Designing an antibody Fv against Protein C10

The target was Protein C10 from the Chironomini, and the sequence used may be just one domain of it.

Target sequence: MSHSINLETTRSILIDILKAITLPENSKRINDAKSASGKETIKFFQNVFPIVMEIQMQVVTKYGFAGREGLVLYEQLVREFENTDQEIARLREQIRQNYLPPMSSGSSPDILI

The site lay mostly on helices and their adjoining loops. It offered hydrophobic side chains, charged residues of both signs and a tail at the C-terminus. The binder was an antibody Fv, with each chain numbered sequentially from its first residue.

Starting design: VH: EVQLVESGGGLVQPGGSLRLSCAASGFTIYFYAMHWVRQAPGKGLEWVGWIAIEIGFTDYADSVKGRFTISADTSKNTAYLQMNSLRAEDTAVYYCARADKDDWYWGQGTLVTVSS VL: DIQMTQSPSSLSASVGDRVTITCRASQDIGSLLAWYQQKPGKAPKLLIYSDGSLGSGVPSRFSGSGSGTDFTLTISSLQPEDFATYYCQQDYSSPLTFGQGTKVEIK

Co-folded model of the target and the binder:
């Protein structure tokens, strides 16, 4: 069922996302958005994050996670493995480094997922 | 369709606290930048702050930093503005907004009145 | 903080007129400026975003121009529904700041 995945499949999806990010077309889109954002955290997030999310959605669709709702489900499942598997955590951090701003300000928000 | 509904405004005394809610529908707030913007009666717009939920970042205007806190509950698809140590100059209609690269979606606002 | 100064603070015009509103930034912001329309009792609506692009559903009579520090919103042929207050906003650096607004009144 598309809302249940195992550890091996989760690892494969994360690797496919990293491969997709490094494709020349996608890498150019990401780098151009970063350059247009300067060092402003808000602009960086608003420009770069949607591109990486689109790439992720395209990959996870092949595994049965369609659209933004599918990406939300995928992320929830990945977080369960991320808590108990160091390689999953490392792969996910590598993906997030593509859209995390270099600067941080304010306090950590109280976010319930 | 995208909708944002602010609630929680009202009359509060100086020094008091109030929490505003921004309930979203038609999209999940987890993947978006959410902003708070306020407008004092008869005055212009003032940016209050923002939250980017997925990356865990917030930032605030200097006028509210240390007194206001933005948070979210993704299971309720709702963002919050906690306002503490309220002052008369915080009296305003408070809007929440989802900001996309190409478009901005605003709620209808909720009025906060800070008066003795 | 980047200050945004709009001119004029208010104007009156007739239906069909060409209306021009200016916005000046206190420092170079490139083309990272947005324009909003706000009608009484309503939330702001995005008109123009970076590079002069029209917001969703915005009529082609609205246009934005400028870069650096001087920006212009133009309404080529004013319509009755364009009675509103207009704000510019820079999205170049935090904190995001707005101009003080320009009220457009229909004669």
């Amino acid at each position: 069922m598309s809302h249940s995945i195992n550890l091996e499949t989760t690892r494969s999806i994360l690797i496919d996302i990293l491969k997709a990010i490094t494709l020349p077309e996608n890498s150019k889109r990401i780098n151009d958005a970063k350059s247009a954002s300067g060092k402003e955290t808000i602009k960086f997030f608003q420009n770069v994050f949607p591109i990486v999310m689109e790439i992720q959605m395209q990959v996870v669709t092949k595994y049965g996670f369609a659209g933004r709702e599918g990406l939300v489900l995928y992320e929830q499942l990945v977080r369960e493995f991320e808590n108990t598997d160091q390689e999953i955590a490392r792969l996910r951090e590598q993906i997030r480094q593509n859209y995390l701003p270099p600067m941080s300000s304010g306090s950590s928000p109280d976010i319930l997922i | 369709e995208v909708q944002l509904v602010e609630s929680g405004g009202g009359l509060v005394q100086p020094g008091g606290s109030l929490r505003l809610s921004c309930a979203a529908s038609g999209f999940t707030i987890y993947f978006y930048a959410m902003h708070w913007v306020r407008q004092a009666p008869g005055k212009g717009l003032e940016w209050v702050g923002w939250i980017a939920i997925e990356i865990g970042f917030t930032d605030y205007a200097d006028s509210v930093k240390g007194r206001f806190t933005i948070s979210a509950d993704t299971s309720k698809n709702t963002a919050y503005l906690q306002m503490n140590s309220l002052r008369a100059e915080d009296t305003a209609v408070y809007y929440c907004a989802r900001a996309d690269k190409d478009d901005w979606y605003w709620g209808q606002g909720t009025l906060v009145t800070v008066s003795s | 903080d980047i200050q945004m100064t709009q001119s004029p603070s208010s104007l009156s015009a007739s239906v069909g007129d060409r209306v021009t509103i200016t916005c000046r930034a206190s420092q170079d912001i490139g083309s990272l400026l947005a324009w909003y329309q706000q009608k009484p009792g309503k939330a702001p609506k995005l008109l123009i975003y970076s590079d002069g692009s029209l917001g969703s559903g915005v009529p082609s009579r609205f246009s934005g121009s400028g870069s650096g520090t001087d920006f212009t919103l133009t309404i080529s042929s004013l319509q009755p529904e364009d009675f509103a207050t207009y704000y510019c906003q820079q999205d170049y650096s935090s904190p995001l700041t707005f101009g003080q607004g320009t009220k457009v009144e229909i004669k």

At the start, the heavy chain covered the target's I42, F45 and F49 and reached the tail, while the light chain met the target's E40 and K43. Each round tried one replacement on the best design so far, the template. All structures and effects came from computation, and none was measured in an experiment. Binder residues are marked heavy or light, and the residues they touched belong to the target.

The first round tried heavy I53L in CDR-H2, where the isoleucine rested against I111 in the tail. Predicted binding was weaker. Leucine still reached I111, but heavy I51 lost its contact there, and heavy T58 and T74 each lost a hydrogen bond to the tail's backbone. Moving the branch along the side chain may have been enough to unsettle how the tail lay.

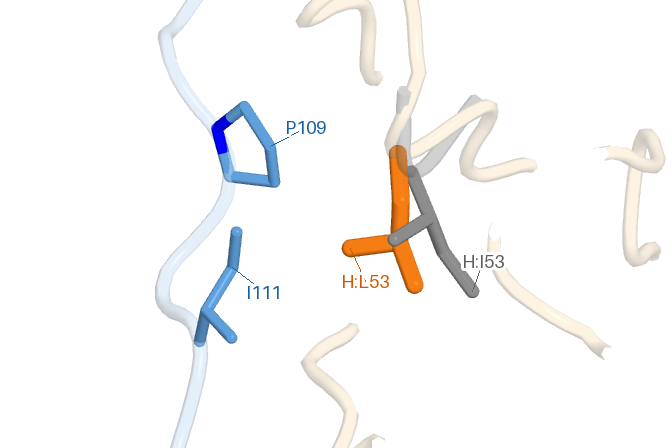
Heavy I53L beside the target's P109 and I111, with the old side chain in gray, the new one in orange and target residues in blue. Dashes in these pictures mark polar contacts in a single prediction; only those that persist from model to model count as bonds in the text.

Round two made heavy F57S, also in CDR-H2, replacing a ring that lay against T41 and S104. This weakened predicted binding. The complex could not be modelled with confidence, so the serine's contacts were unknown. Such a small polar side chain probably could not cover the surface the ring had covered.

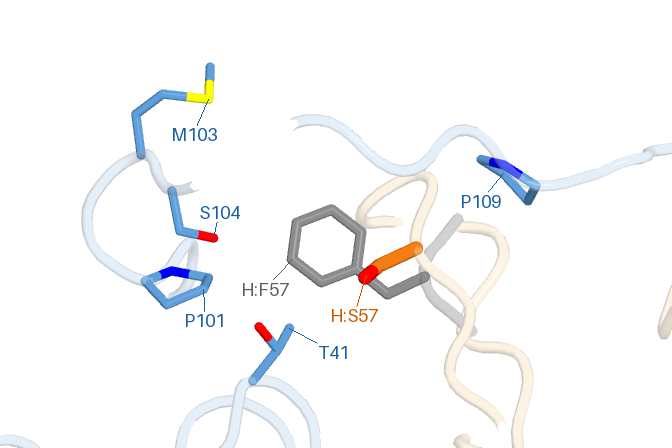
Heavy F57S with the target's T41, P101, M103, S104 and P109.

Round three moved to CDR-L3 with light S94Y. The serine had used its backbone to hydrogen-bond with E40. Predicted binding came out far weaker, and no reliable pose emerged. Tyrosine has the same backbone groups, so the likelier trouble was fitting a large ring where the two proteins came so close.

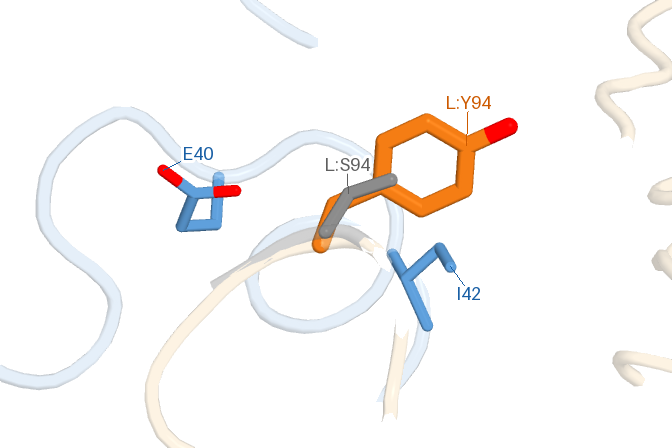
Light S94Y with the target's E40 and I42.

In round four, heavy I53F put an aromatic ring in place of the isoleucine that touched I111. The result was weaker predicted binding. The ring met I113 instead, while heavy I51, F57 and T58 lost contacts with P109, S104 and S107, respectively. As with leucine, a different shape here seemed to disturb the neighbors' hold on the tail.

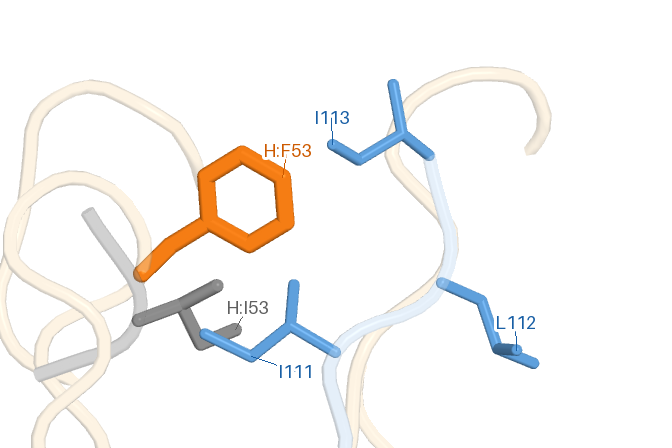
Heavy I53F with the target's I111, L112 and I113.

Round five tried heavy I55M. This CDR-H2 isoleucine sat in a hydrophobic cluster formed by F45, Y99, L100 and P101. Binding was predicted to be weaker, and the pose was too uncertain to read. Methionine is also hydrophobic, but it is longer and more flexible, and it may have filled the space less well than a compact, branched side chain.

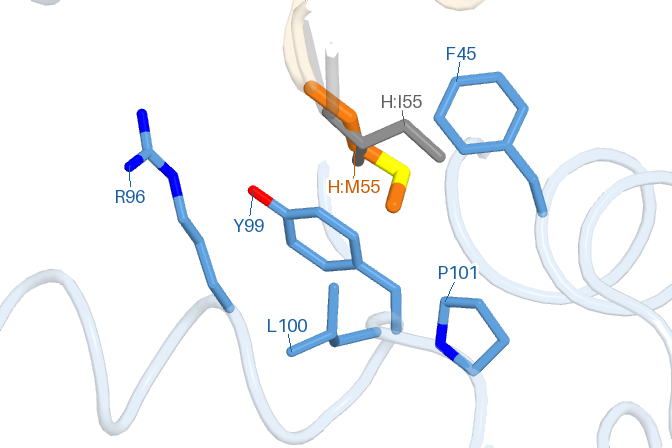
Heavy I55M with the target's F45, R96, Y99, L100 and P101.

Round six brought light L32F to CDR-L1, where leucine leaned on K43. Predicted binding was essentially unchanged, and the template was kept. Phenylalanine touched S37 and G38 as well as K43, and heavy Y30 gained packing and a hydrogen bond with E75. The extra contacts brought no net benefit, perhaps because a larger hydrophobic group had little to offer this polar patch.

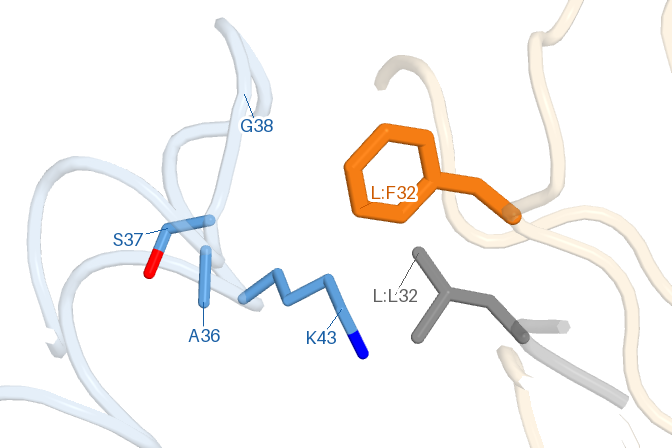
Light L32F with the target's A36, S37, G38 and K43.

Round seven tested light Y92D in CDR-L3, at a tyrosine that only grazed E40. Predicted binding grew stronger, and this design became the template. The aspartate formed a salt bridge with K39, and its backbone hydrogen-bonded to that of E40. Light L96 also reached E40 and heavy Y30 settled against E75, although heavy E54 lost its salt bridge to R92. An underused ring had given way to a charge that complemented a nearby lysine, which plausibly explained the gain.

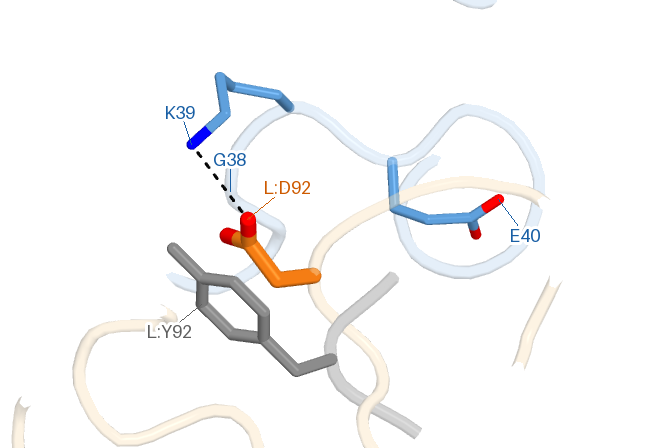
Light Y92D with the target's G38, K39 and E40.

Round eight changed the neighboring position with light D91L. That aspartate lay against K43 and formed a salt bridge with it. Predicted binding became much weaker, with no trustworthy pose to inspect. Leucine is close to aspartate in shape but carries no charge, so the likely cost was leaving the lysine without its partner.

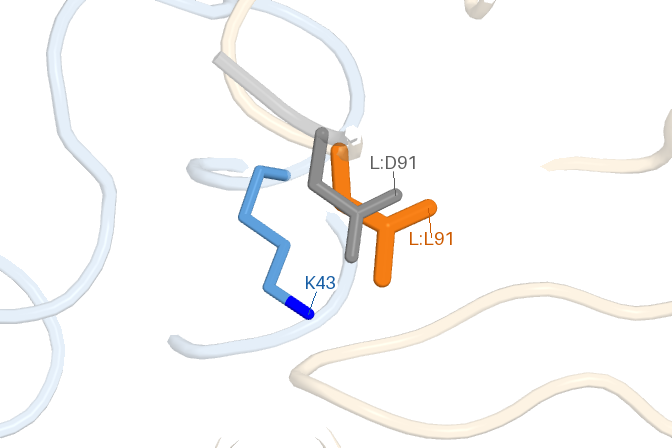
Light D91L with the target's K43.

Round nine was heavy I55F, at the isoleucine nestled among F45, Y99, L100 and P101. Here the prediction was for far weaker binding. The calculation did not settle on a dependable structure. Although the surroundings were partly aromatic, a rigid ring was probably too bulky for the space between them.

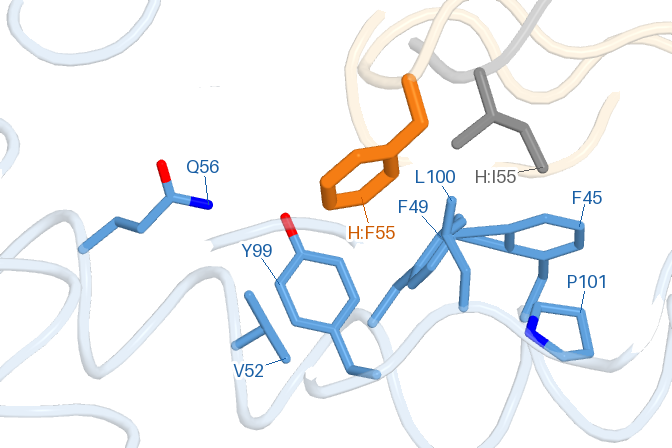
Heavy I55F with the target's F45, F49, V52, Q56, Y99, L100 and P101.

Round ten tried light L32D. In the current template, this leucine merely brushed A36, S37 and G38. The replacement strengthened predicted binding and was carried forward alongside light Y92D. The new aspartate lay against K43 and made a salt bridge with it. Light D91 lost its packing on that lysine, light D92 lost its salt bridge to K39, and heavy F57 traded S104 for T41. Since phenylalanine had made no difference here, charge seemed to matter more than added surface.

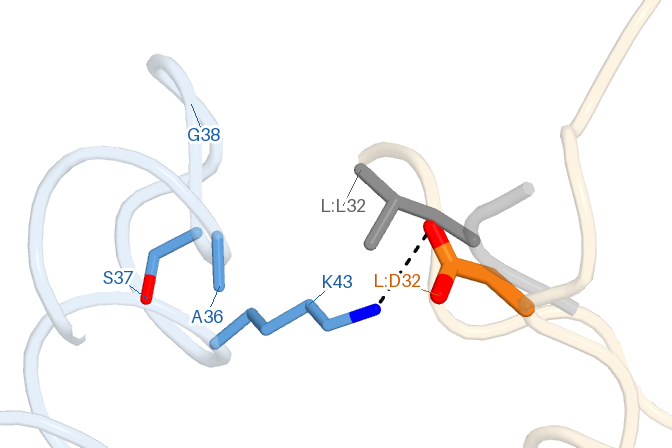
Light L32D with the target's A36, S37, G38 and K43.

Round eleven made heavy W50N in CDR-H2, where the tryptophan spread across T41, I42 and F45. Predicted binding was stronger, and the asparagine joined the two light-chain aspartates in the template. It touched only I42. Around it, heavy E54 gained packing on F45 and a backbone hydrogen bond to R96, and heavy F57 reached I42. Meanwhile heavy A33 lost F45, and heavy H35 and W47 lost I42. Removing the large ring may have let the loop settle more comfortably, but these exchanges did not clearly explain the gain.

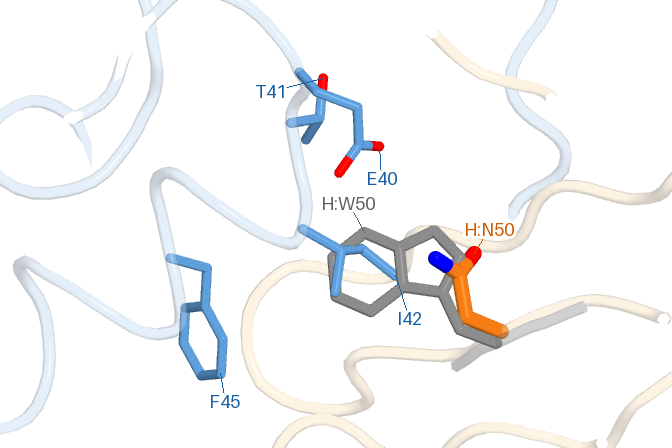
Heavy W50N with the target's E40, T41, I42 and F45.

Round twelve repeated heavy I55M on this template, in which the isoleucine touched F45, Y99 and L100. Predicted binding was far weaker. Methionine kept F45 and L100 but exchanged Y99 for T41. Heavy Y32 gained a hydrogen bond to R68 and heavy I51 met I111, without making up the loss. The flexible side chain apparently could not reproduce the fit of isoleucine.

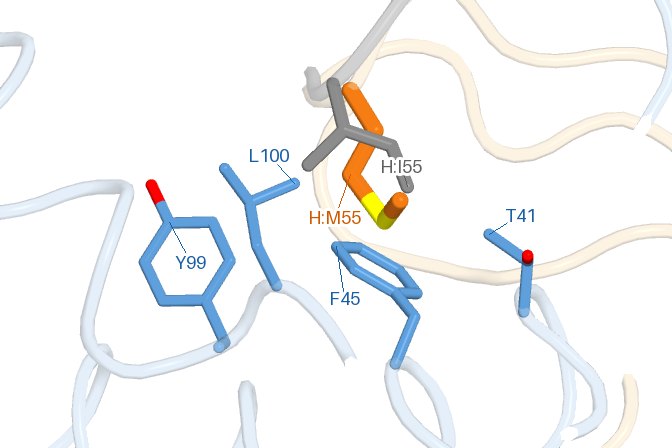
Heavy I55M with the target's T41, F45, Y99 and L100.

Round thirteen likewise revisited heavy I55F, replacing the same isoleucine against F45, Y99 and L100. Again, much weaker binding was predicted. The ring lost F45 and touched F49, R96, Y99, L100 and P101, and the binder shifted on the target. Some contacts appeared elsewhere, but heavy F31 lost F49 and V72, and heavy Y30 came away from R79. The ring seemed to make room for itself at the expense of CDR-H1, so a side chain that touched more residues was still a poorer fit.

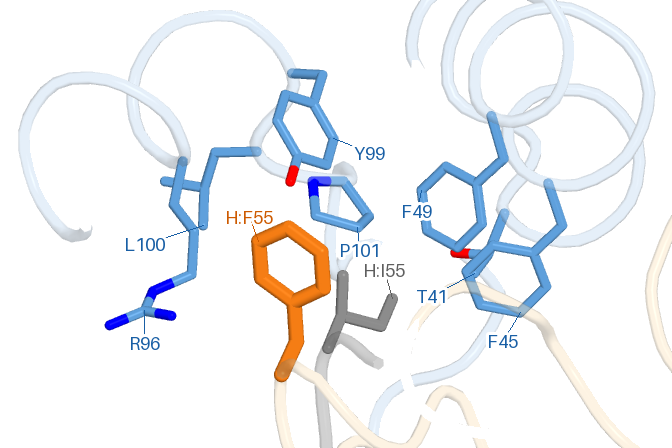
Heavy I55F with the target's T41, F45, F49, R96, Y99, L100 and P101.

Round fourteen tested light S94L, at a serine that by now had only a faint contact with E40. Predicted binding weakened. Leucine did press against E40, and heavy I53 gained I111, but light L96 lost E40 and heavy Y30 lost R79. Together with the tyrosine result, this suggested that bulky, largely nonpolar side chains were poorly suited to the space beside this glutamate.

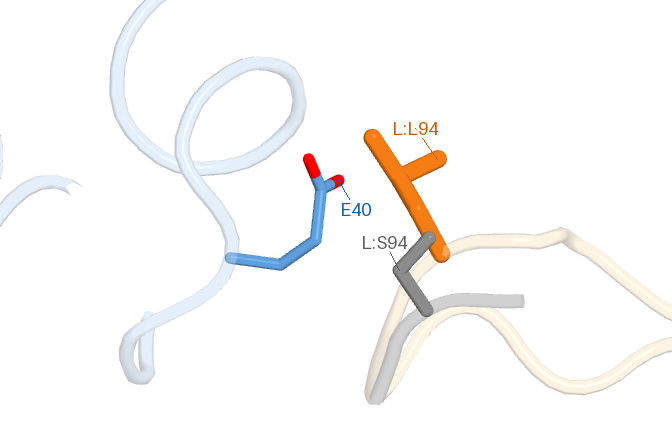
Light S94L with the target's E40.

Round fifteen returned to light D91L. The aspartate packed against K43 and shared the lysine's charge with light D32. The outcome was weaker predicted binding, though the drop was smaller than in round eight. Leucine kept the packing without the salt bridge, and heavy I51, I53 and F57 gained contacts with the tail. Light D32 may have cushioned the loss, but the template had also acquired heavy W50N, so that remained an inference.

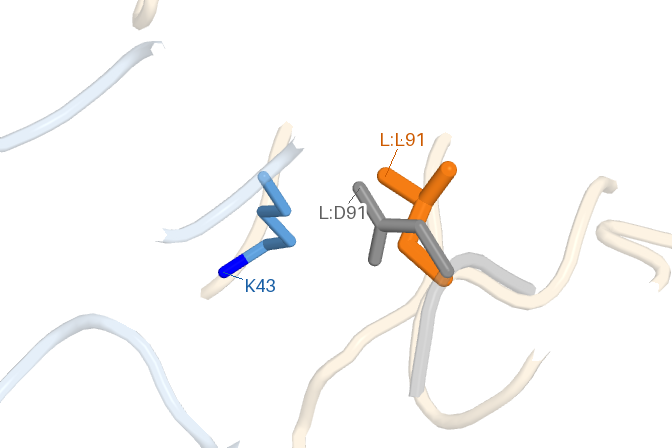
Light D91L with the target's K43.

Round sixteen tried light D91E, lengthening the acid that paired with K43 by one carbon. Predicted binding stayed about level, and the template kept its aspartate. Glutamate preserved both the packing and the salt bridge, while light D32 lost its own bridge to K43. The heavy chain gained contacts with R68 and the tail and lost packing on E75. Set beside the leucine results, this suggested that the negative charge mattered more than the exact length.

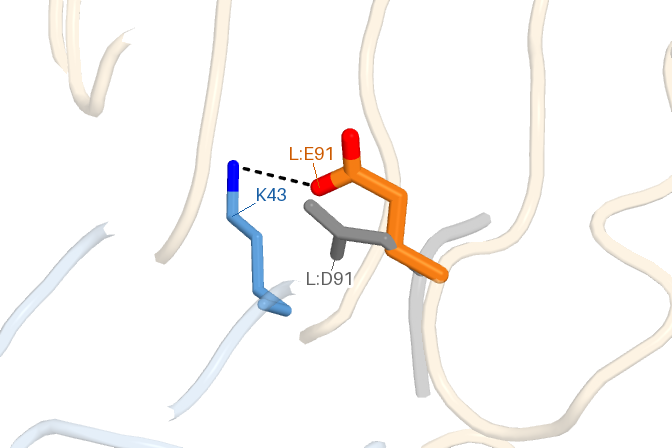
Light D91E with the target's K43.

Round seventeen made heavy Y30T in CDR-H1. The tyrosine hydrogen-bonded to E75 and lay against both E75 and R79. With threonine, predicted binding was weaker. The new side chain made no lasting contact with the target, and heavy E54 lost its salt bridge to R96, despite new packing by heavy I51, I53 and I55. Threonine retained a hydroxyl but was probably too short to reach across to that helix.

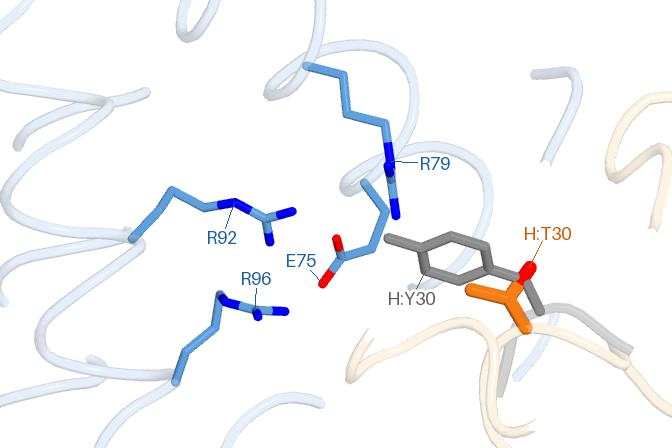
Heavy Y30T with the target's E75, R79, R92 and R96.

The best design overall was the one from round eleven, carrying heavy W50N and light L32D/Y92D. Its predicted binding was far stronger than that of the starting design, and its interface was modelled with confidence.

Final design: VH: EVQLVESGGGLVQPGGSLRLSCAASGFTIYFYAMHWVRQAPGKGLEWVGNIAIEIGFTDYADSVKGRFTISADTSKNTAYLQMNSLRAEDTAVYYCARADKDDWYWGQGTLVTVSS VL: DIQMTQSPSSLSASVGDRVTITCRASQDIGSDLAWYQQKPGKAPKLLIYSDGSLGSGVPSRFSGSGSGTDFTLTISSLQPEDFATYYCQQDDSSPLTFGQGTKVEIK

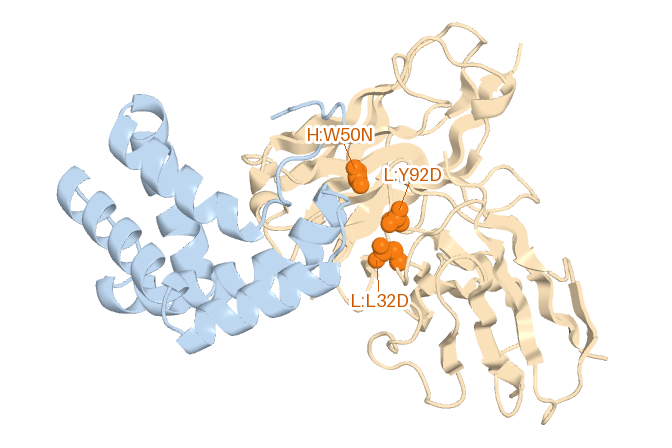
The whole final complex, with the target in pale blue, the binder in pale orange and the side chains that differ from the start as orange spheres.

Taken together, the predictions favored a closely fitted hydrophobic center with polar and charged partners around it. Heavy I55, against the target's F45, Y99 and L100, did best as a compact, branched isoleucine. Heavy F57 covered T41 and I42, and heavy Y30 supplied the reach and hydroxyl for the face bearing E75 and R79. Heavy 50 did better as asparagine than as tryptophan. Heavy F31 on the patch around F49, heavy H35 at Q46 and heavy E54 at R96 and Y99 also carried the modelled interface, although they were never varied.

On the light chain, the predictions favored acids near the target's lysines: aspartate or glutamate at light 91 and aspartate at light 32, facing K43. They also favored aspartate at light 92, though its salt bridge to K39 did not persist. They argued against removing the charge at light 91, adding bulk at light 94, swapping either heavy I53 or I55 for the other hydrophobic shapes tried, and shrinking the rings at heavy 30 and 57. On this target, matching shape and charge counted for more in the predictions than simply touching more residues.